# Reshaping an antibody Fv against a DUF503 protein

The starting design was an antibody Fv of 223 residues, modelled against a DUF503 domain-containing protein from Chloroflexota, possibly one domain of a longer chain.

Target sequence: MTTVGLLTIELYVPGVTSLKEKRGIVKPLIARVRNQFNVSVAEVEDQDQLGHTVLAVAAVSASPDYVHGLLTRVAESLADWRLDAELVDYQIDLL

Starting design: VH: QVQLQHSGGGLEQPGGSLRISCAASGFDFRVSMMSWVRQAPGKGLQWVSTIIINSGRTHYADSVRGRFTVSRDTSKNMVYLQMNSLRVEDTALYYCVKVQRRRDFWGQGTLVTVSS VL: DIQMTQSPATLSVSPGETVTLSCRASQSIRNGLAWYRHKAGQAPMILVSGASNLASGAPARFSGSGYGTEFTLTITSLQSEDFAVYYCLQRDLFPWTFGQGTKVEVK

In silico complex, binder last:
């Protein structure tokens, strides 16, 4: 049985004055998530706002517990990494 | 369900100090953005301060910068607003707010009165 | 600081009418605008975020539009609970700033 999970992430991006600066913070973060976790990740909302953006992270497995655990680890890592973008909310949905 | 419980309001004299508090439950407090918003009698809403709970990063309205300090205690799920050098114009109903992309959660507010 | 100017200051209308409220920013805030309804004796309620996204739990009769410096809130078929004060808030950049409010009152 296939389980798909969706993690929706809200990020605060302090101290940027242009969309170019914002992309320089957000794109490396997306790459780090892809590199460290077996997930798909993209910026999905608020791309035009300077101080805020929304990422979505997706995972698939036969095990709902595995999907939920993986997405939880992604969220916890974002909170722990202390990056130039700060995690301010997240939600995990199993589809 | 998100709950925000206020405490600590009251009467103080100009130049005095007061701390107001907001107890949070029903969400992952560490991963949240919390704000204070106030409304003086007969006036509109005014943003006062925001704290990013995980990092402790803070932001202030110009009218309160240097006099007010927002802080949190993640072990108690508490947000605080320390108000020093109080002025009559700080008299207001103070709301604790959990800020989210598509929804805010507001406490019921606590009244702070500054008068001689 | 970004100044938010709301118009009109007061609007007298009858139940069932459709109204449009305006909010103007002193510089571009892109889509970083939220709308609130504030009834006396209650905490404010967010209606719209991101200029045009209906907030979770907000009635479908509310809609927002705008980008940059000019924003509107439209209320179709006003209900009794809609006679209240409405605020726009820019929350693109700190410090965040509210508009001064528009009072919608029964005619």
């Amino acid at each position: 049985m296939t389980t798909v999970g969706l993690l929706t992430i809200e990020l605060y991006v302090p101290g940027v004055t242009s969309l170019k600066e914002k992309r320089g913070i957000v794109k490396p973060l997306i790459a780090r998530v892809r590199n460290q976790f077996n997930v798909s990740v993209a910026e999905v909302e608020d791309q035009d706002q300077l101080g805020h953006t929304v990422l979505a992270v997706a995972a698939v497995s036969a095990s709902p517990d595995y999907v939920h655990g993986l997405l939880t680890r992604v969220a916890e890592s974002l909170a722990d990494w202390r990056l130039d973008a700060e995690l301010v909310d997240y939600q995990i949905d199993l589809l | 369900q998100v709950q925000l419980q206020h405490s600590g309001g009251g009467l103080e004299q100009p130049g005095g100090s007061l701390r107001i508090s907001c107890a949070a439950s029903g969400f992952d407090f560490r991963v949240s953005m919390m704000s204070w918003v106030r409304q003086a009698p007969g006036k509109g809403l005014q943003w006062v301060s925001t704290i990013i709970i995980n990092s402790g990063r803070t932001h202030y309205a110009d009218s309160v910068r240097g006099r007010f300090t927002v802080s949190r205690d993640t072990s108690k799920n508490m947000v605080y607003l320390q108000m020093n050098s109080l002025r009559v114009e700080d008299t207001a109903l103070y709301y604790c707010v959990k800020v989210q992309r598509r929804r805010d959660f507001w406490g019921q507010g606590t009244l702070v009165t500054v008068s001689s | 600081d970004i100044q938010m100017t709301q118009s009109p200051a007061t609007l007298s209308v009858s139940p069932g009418e459709t109204v449009t409220l305006s909010c103007r920013a002193s510089q571009s805030i892109r889509n970083g605008l939220a709308w609130y309804r504030h009834k006396a004796g209650q905490a404010p309620m967010i209606l719209v975020s991101g200029a045009s996204n209906l907030a979770s739990g907000a009635p479908a009769r509310f809609s927002g539009s705008g980008y940059g410096t000019e924003f509107t809130l439209t209320i179709t078929s006003l209900q009794s609970e809609d006679f209240a004060v409405y605020y726009c808030l820019q929350r693109d950049l700190f410090p965040w700033t509210f508009g001064q409010g528009t009072k919608v009152e029964v005619k």

Numbering runs sequentially along each chain, and residues without a VH or VL label belong to the target. All structures and binding outcomes here were computed, and none was measured experimentally.

The Fv lay across an acidic sheet. VH CDR-H1 and CDR-H2 covered the strand from E86 to Y90 and reached the helix at A79 and D80. In CDR-H3, VH R101 and VH R102 formed salt bridges with E45. VL met Y12 and the loop around D48 and L50. This design served as the current lead when the trials began.

## Trial 1: VL position 32

The replacement was G to K at position 32 of VL, where the CDR-L1 glycine only grazed Q49. The calculation favored it, and it became the current lead. The lysine formed a salt bridge with D46, probably supplying both the reach and the positive charge that this acidic loop suited.

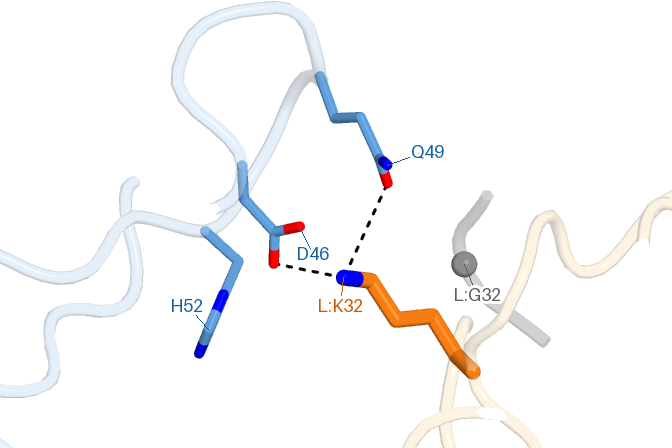
G to K at VL position 32 with target D46, Q49 and H52, showing the old residue in gray, the new in orange and the target's in blue. Each close-up shows one of several predicted models, with close polar atoms joined by dashes; the text follows the consensus of the predictions, so the two can differ.

## Trial 2: VH positions 28, 32 and 54

VH received D to N at position 28, S to P at position 32 and N to S at position 54. VH D28 had hydrogen-bonded to and packed against Y90, VH S32 had brushed V88, and VH N54 had bonded to the A79 backbone. The combination was strongly disfavored. No reliable binding arrangement emerged, and blame could not be assigned to any one replacement.

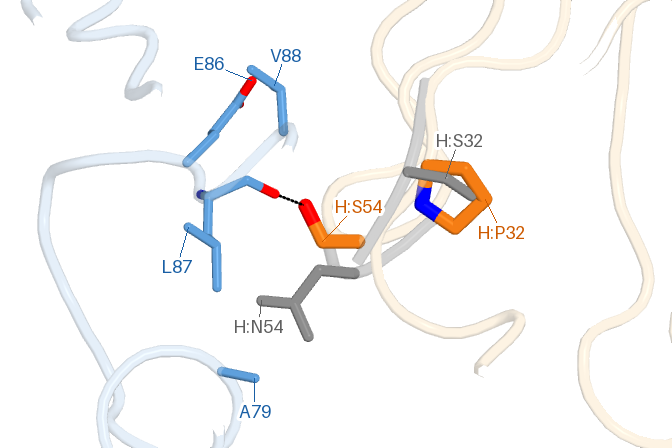
N to S at VH position 54 and S to P at VH position 32, with target A79, E86, L87 and V88.

## Trial 3: VH position 101

R to N at position 101 of VH replaced an arginine that lay against E10 and V54 and paired with E45. The calculation strongly disfavored this. The Fv could no longer be placed with confidence, suggesting that a short, neutral amide could not stand in for arginine's length and charge.

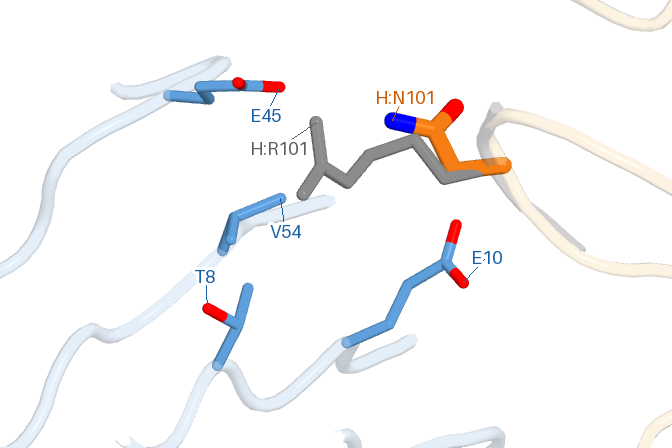
R to N at VH position 101, with target T8, E10, E45 and V54.

## Trial 4: VH positions 32 and 101, VL position 96

This trial combined S to N at position 32 and R to D at position 101 of VH with W to T at position 96 of VL. VH R101 had engaged E10, E45 and V54, while VH S32 skimmed V88 and VL W96 skimmed Y12. The set was heavily disfavored and gave no dependable model of the complex. An aspartate facing glutamates plausibly caused repulsion, though its effect was not isolated.

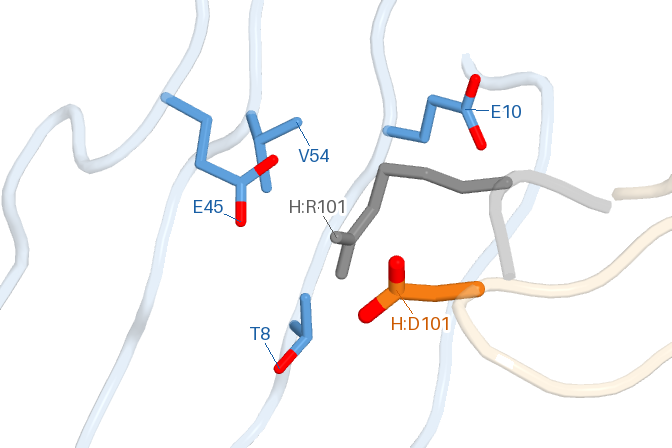
R to D at VH position 101, with target T8, E10, E45 and V54.

## Trial 5: VL position 32

K to N at position 32 of VL replaced the lysine paired with D46. It was disfavored by a wide margin. The asparagine hydrogen-bonded to Q49, but this neutral contact was apparently a poor substitute for the salt bridge.

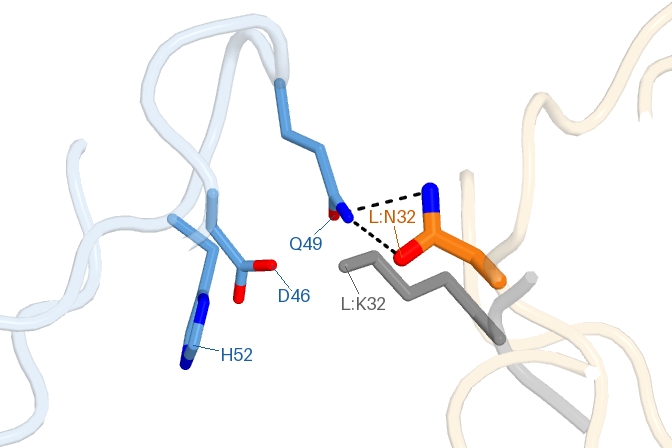
K to N at VL position 32, with target D46, Q49 and H52.

## Trial 6: VL position 94

In CDR-L3, F to I at position 94 of VL replaced a ring resting against Y12. The calculation disfavored the change. Isoleucine made no lasting target contact, perhaps because its shorter, branched side chain could not reach the tyrosine from this loop arrangement.

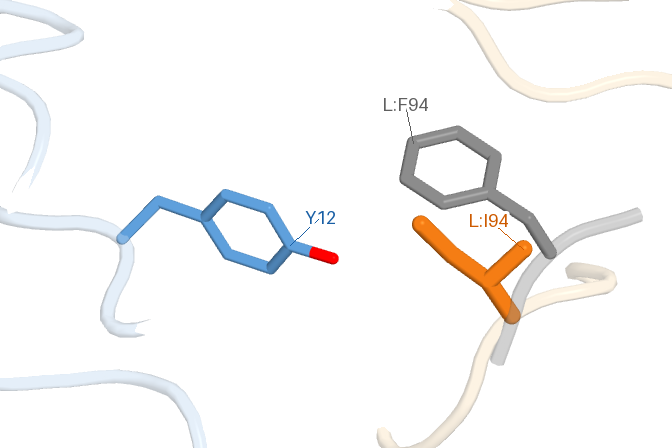
F to I at VL position 94, with target Y12.

## Trial 7: VH position 100

The replacement was Q to R at position 100 of VH, whose glutamine by then made only slight contact with D89. This was favored by the calculation and entered the current lead alongside VL K32. The arginine packed against D89 and formed a salt bridge with it, likely helping by giving a nearby acid a complementary charge.

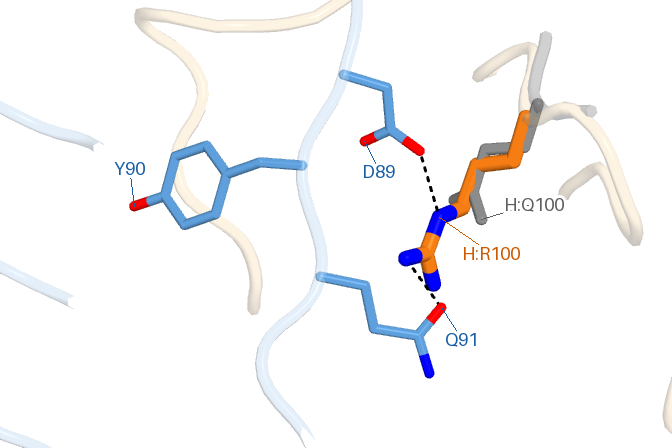
Q to R at VH position 100, with target D89, Y90 and Q91.

## Trial 8: VL position 94

F to L at position 94 of VL was tried next, with the phenylalanine now only brushing Y12. The result was strongly disfavored. Leucine held no steady contact here, and VL R30 lost its hydrogen bond to the L50 backbone, while VH I52 and VH R57 settled against Y12. These shifts did not clearly explain so large a drop.

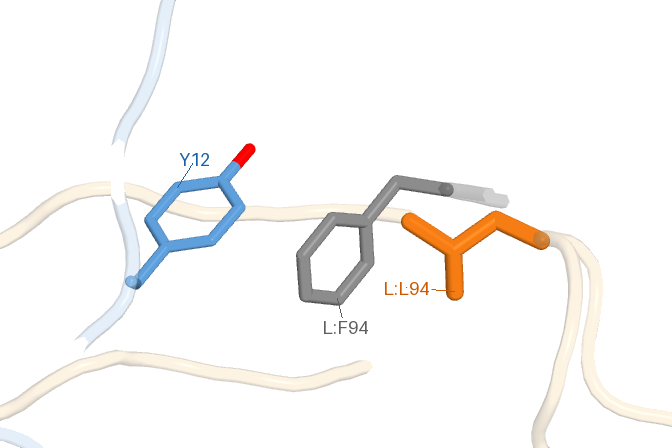
F to L at VL position 94, with target Y12.

## Trial 9: VH position 30

R to K at position 30 of VH altered a CDR-H1 residue lying loosely beside E76, A79 and D80. The calculation disfavored it. Lysine gained a salt bridge with E76, so its own contacts did not account for the outcome.

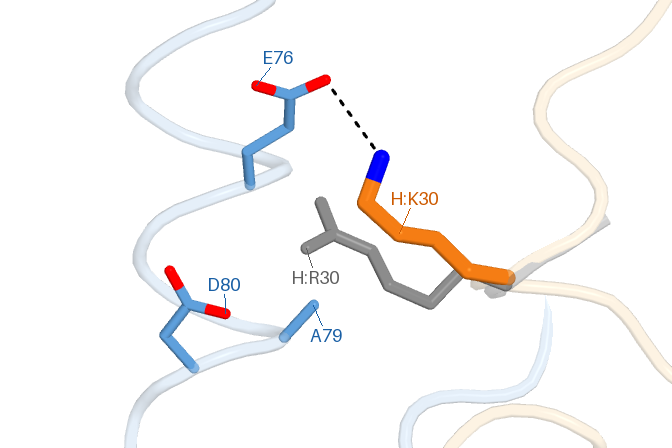
R to K at VH position 30, with target E76, A79 and D80.

## Trial 10: VH position 31

V to F at position 31 of VH enlarged a side chain nestled against L87, D89 and Y90. It was strongly disfavored by the calculation. The ring kept L87 and Y90 and reached E76 and A79, but lost D89. Its bulk may have disturbed how CDR-H1 sat on the strand.

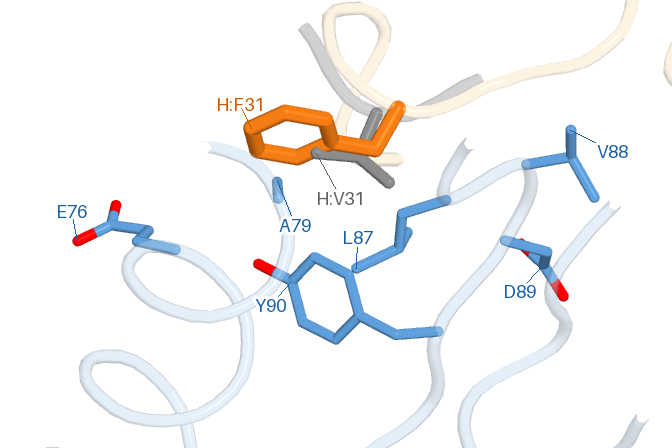
V to F at VH position 31, with target E76, A79, L87, V88, D89 and Y90.

## Trial 11: VL position 31

The replacement was N to R at position 31 of VL, where asparagine lightly touched Q49. This change was disfavored. The arginine formed a salt bridge with D46, already the partner of VL K32, so the added positive charge may have been redundant or crowded.

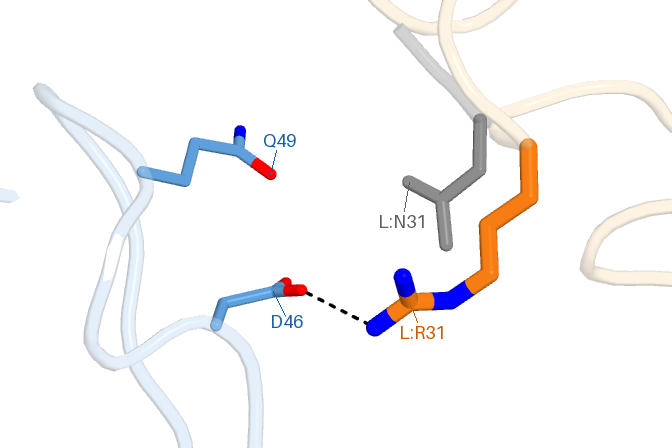
N to R at VL position 31, with target D46 and Q49.

## Trial 12: VL positions 30, 94 and 96

VL received R to G at position 30, F to L at position 94 and W to F at position 96. VL R30 had hydrogen-bonded to Q49 and the L50 backbone, while both aromatics had only grazed Y12. The calculation favored the combination, and all three replacements joined the current lead.

VL G30 merely brushed Q49, and VL F96 had no steady target contact. However, VL L94 now packed against Y12 and bonded to it through its backbone, VL D92 hydrogen-bonded to H52, and VL K32 also lay against H52. The smaller side chains may together have let the loops reseat. Leucine alone had been strongly disfavored in trial 8, so its effect depended on the accompanying changes.

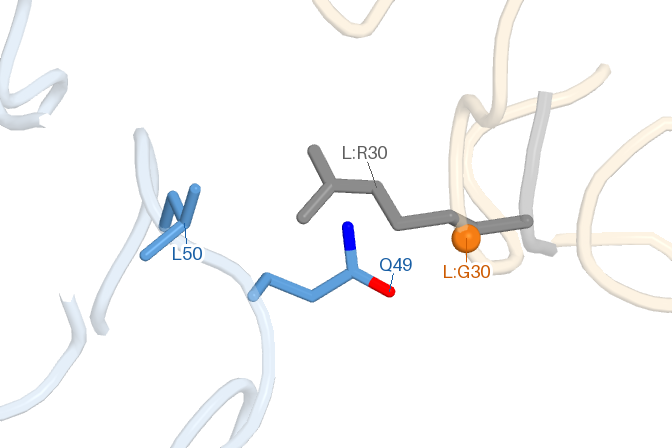
R to G at VL position 30, with target Q49 and L50.

## Trial 13: VL position 96

F to W at position 96 of VL restored the original residue at a site without steady target contact. The reversal was heavily disfavored. Tryptophan made no lasting contact either, but VL K32 and VL D92 both lost H52. The smaller ring therefore mattered in this design, probably by allowing CDR-L3 to sit against the target.

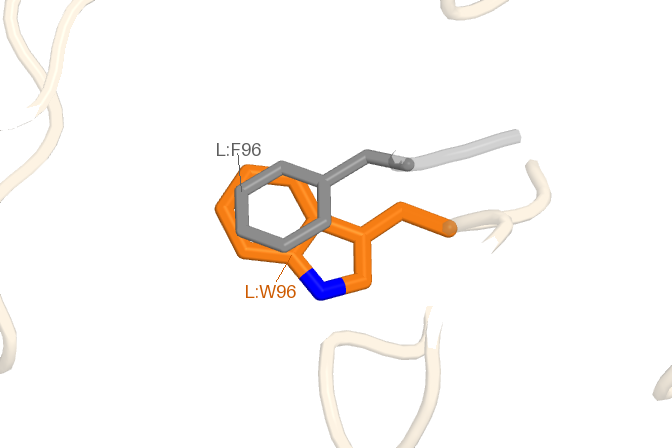
F to W at VL position 96, with no target residue near enough to be drawn.

## Trial 14: VH position 101, VL positions 92 and 93

R to S at position 101 of VH came with D to F at position 92 and L to V at position 93 of VL. VH R101 had engaged E10, E45 and V54, VL D92 had bonded to H52, and VL L93 had skimmed Y12. The calculation strongly disfavored the set. The serine only grazed E10, neither new VL residue held a contact, and VL L94 stopped packing against Y12. Losing the arginine probably contributed, as in trial 3, but the effects could not be separated.

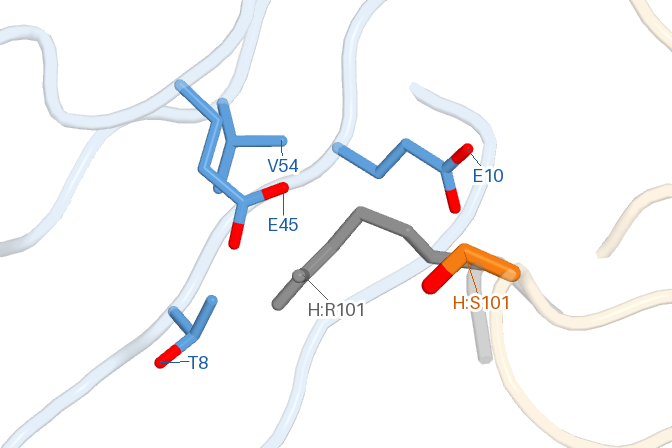
R to S at VH position 101, with target T8, E10, E45 and V54.

## Trial 15: VL position 32

K to G at position 32 of VL removed a side chain that paired with D46 and lay against Q49 and H52. It was disfavored by a large margin. Glycine barely reached Q49, and VL D92 shifted from H52 to Q49 and the G51 backbone. The lysine thus seemed to steady neighboring contacts as well as supply charge.

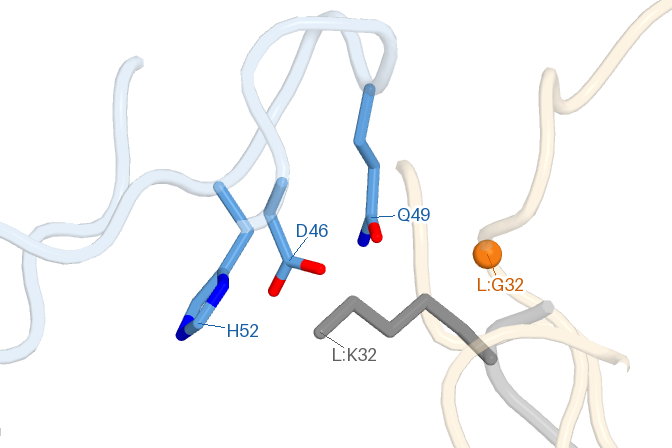
K to G at VL position 32, with target D46, Q49 and H52.

## Trial 16: VL position 92

D to N at position 92 of VL changed a residue bonded to H52 through both side chain and backbone. The calculation was essentially indifferent, and the current lead kept its aspartate. Asparagine preserved those bonds and added a hydrogen bond to Q49, suggesting that shape and hydrogen bonding mattered more here than charge.

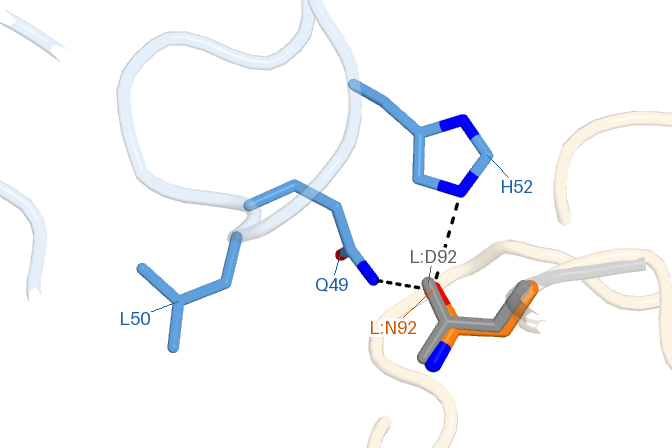
D to N at VL position 92, with target Q49, L50 and H52.

## Trial 17: VL position 92

The same H52-bonded aspartate underwent D to T at position 92 of VL. This replacement was disfavored. Threonine lost the H52 bonds and only brushed Y12, probably because its branched shape could not reproduce the geometry shared by aspartate and asparagine.

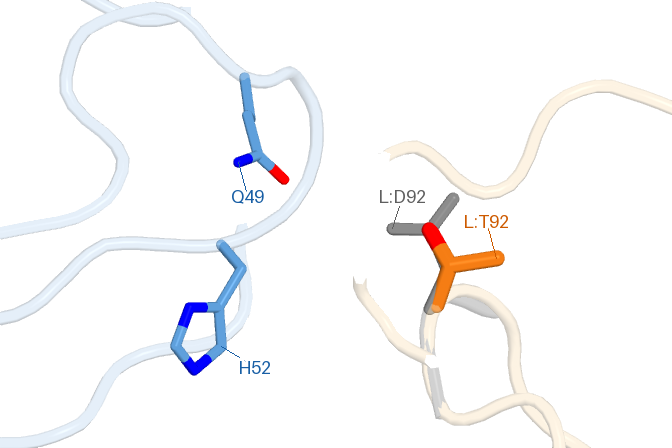
D to T at VL position 92, with target Q49 and H52.

## Trial 18: VL position 94

L to R at position 94 of VL replaced the leucine that packed against Y12 and bonded to it through its backbone. The calculation strongly disfavored it. Arginine kept the packing and gained a salt bridge with E86, but the backbone bond disappeared, VH S55 lost its hydrogen bond to E86, and VL D92 lost H52. Reaching for an acid already engaged by VH apparently disrupted more than it added.

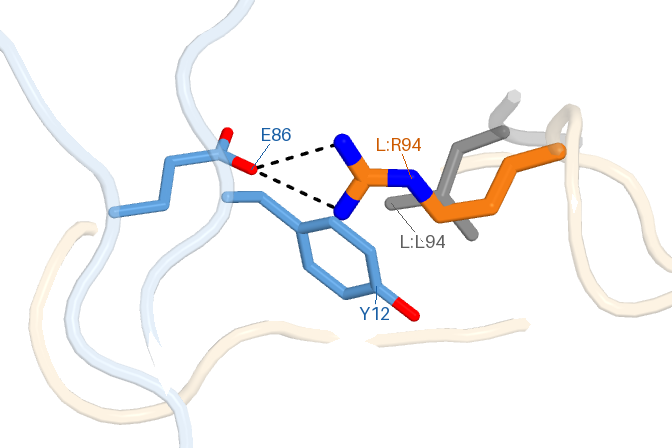
L to R at VL position 94, with target Y12 and E86.

## The final design

The best design was that of trial 12, carrying VH R100 and VL G30, K32, L94 and F96. The calculation favored it greatly over the start and predicted its interface with confidence.

Final sequences: VH: QVQLQHSGGGLEQPGGSLRISCAASGFDFRVSMMSWVRQAPGKGLQWVSTIIINSGRTHYADSVRGRFTVSRDTSKNMVYLQMNSLRVEDTALYYCVKVRRRRDFWGQGTLVTVSS VL: DIQMTQSPATLSVSPGETVTLSCRASQSIGNKLAWYRHKAGQAPMILVSGASNLASGAPARFSGSGYGTEFTLTITSLQSEDFAVYYCLQRDLLPFTFGQGTKVEVK

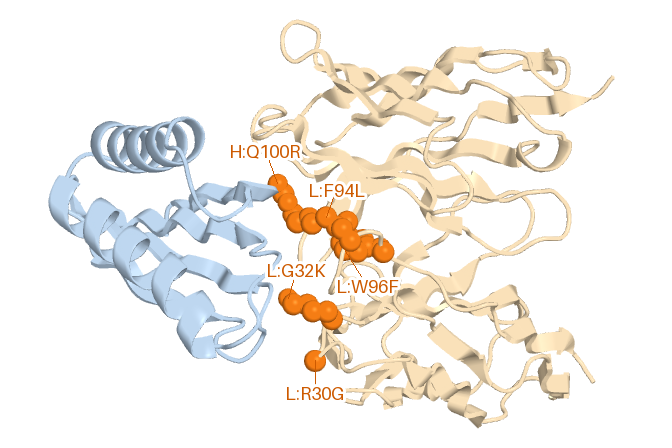
The whole final complex, with the target in pale blue, the binder in pale orange and side chains that differ from the start as orange spheres.

## What the predictions favored on this target

The predictions favored long, positive side chains at particular acids: VH R101 at E45, lying across E10 and V54, VH R100 at D89, and VL K32 at D46. VH R102 and VH K98 also paired with E45 and D89, respectively, but were never varied.

Along the strand from E86 to Y90, compact VH V31 was preferred to a bulky ring. VH M33 and VH I52 packed against V88, while VH S55 and VH R57 held E86. VH D28 and VH N54 supplied hydrogen bonds to Y90 and the A79 backbone, although none of these supporting residues was tested alone.

Near H52 and Y12, the predictions favored aspartate or asparagine at VL position 92, and VL L94 in the company of VL G30 and VL F96. The phenylalanine mattered despite having no steady target contact.

The changes to avoid were shortening and neutralizing VH R101 or VL K32, enlarging VH V31, and returning tryptophan to VL position 96 in the final loop arrangement. Extra salt bridges from VH K30, VL R31 and VL R94 all came with poorer predictions, so complementary charge appeared to help only where it fitted the surrounding contacts.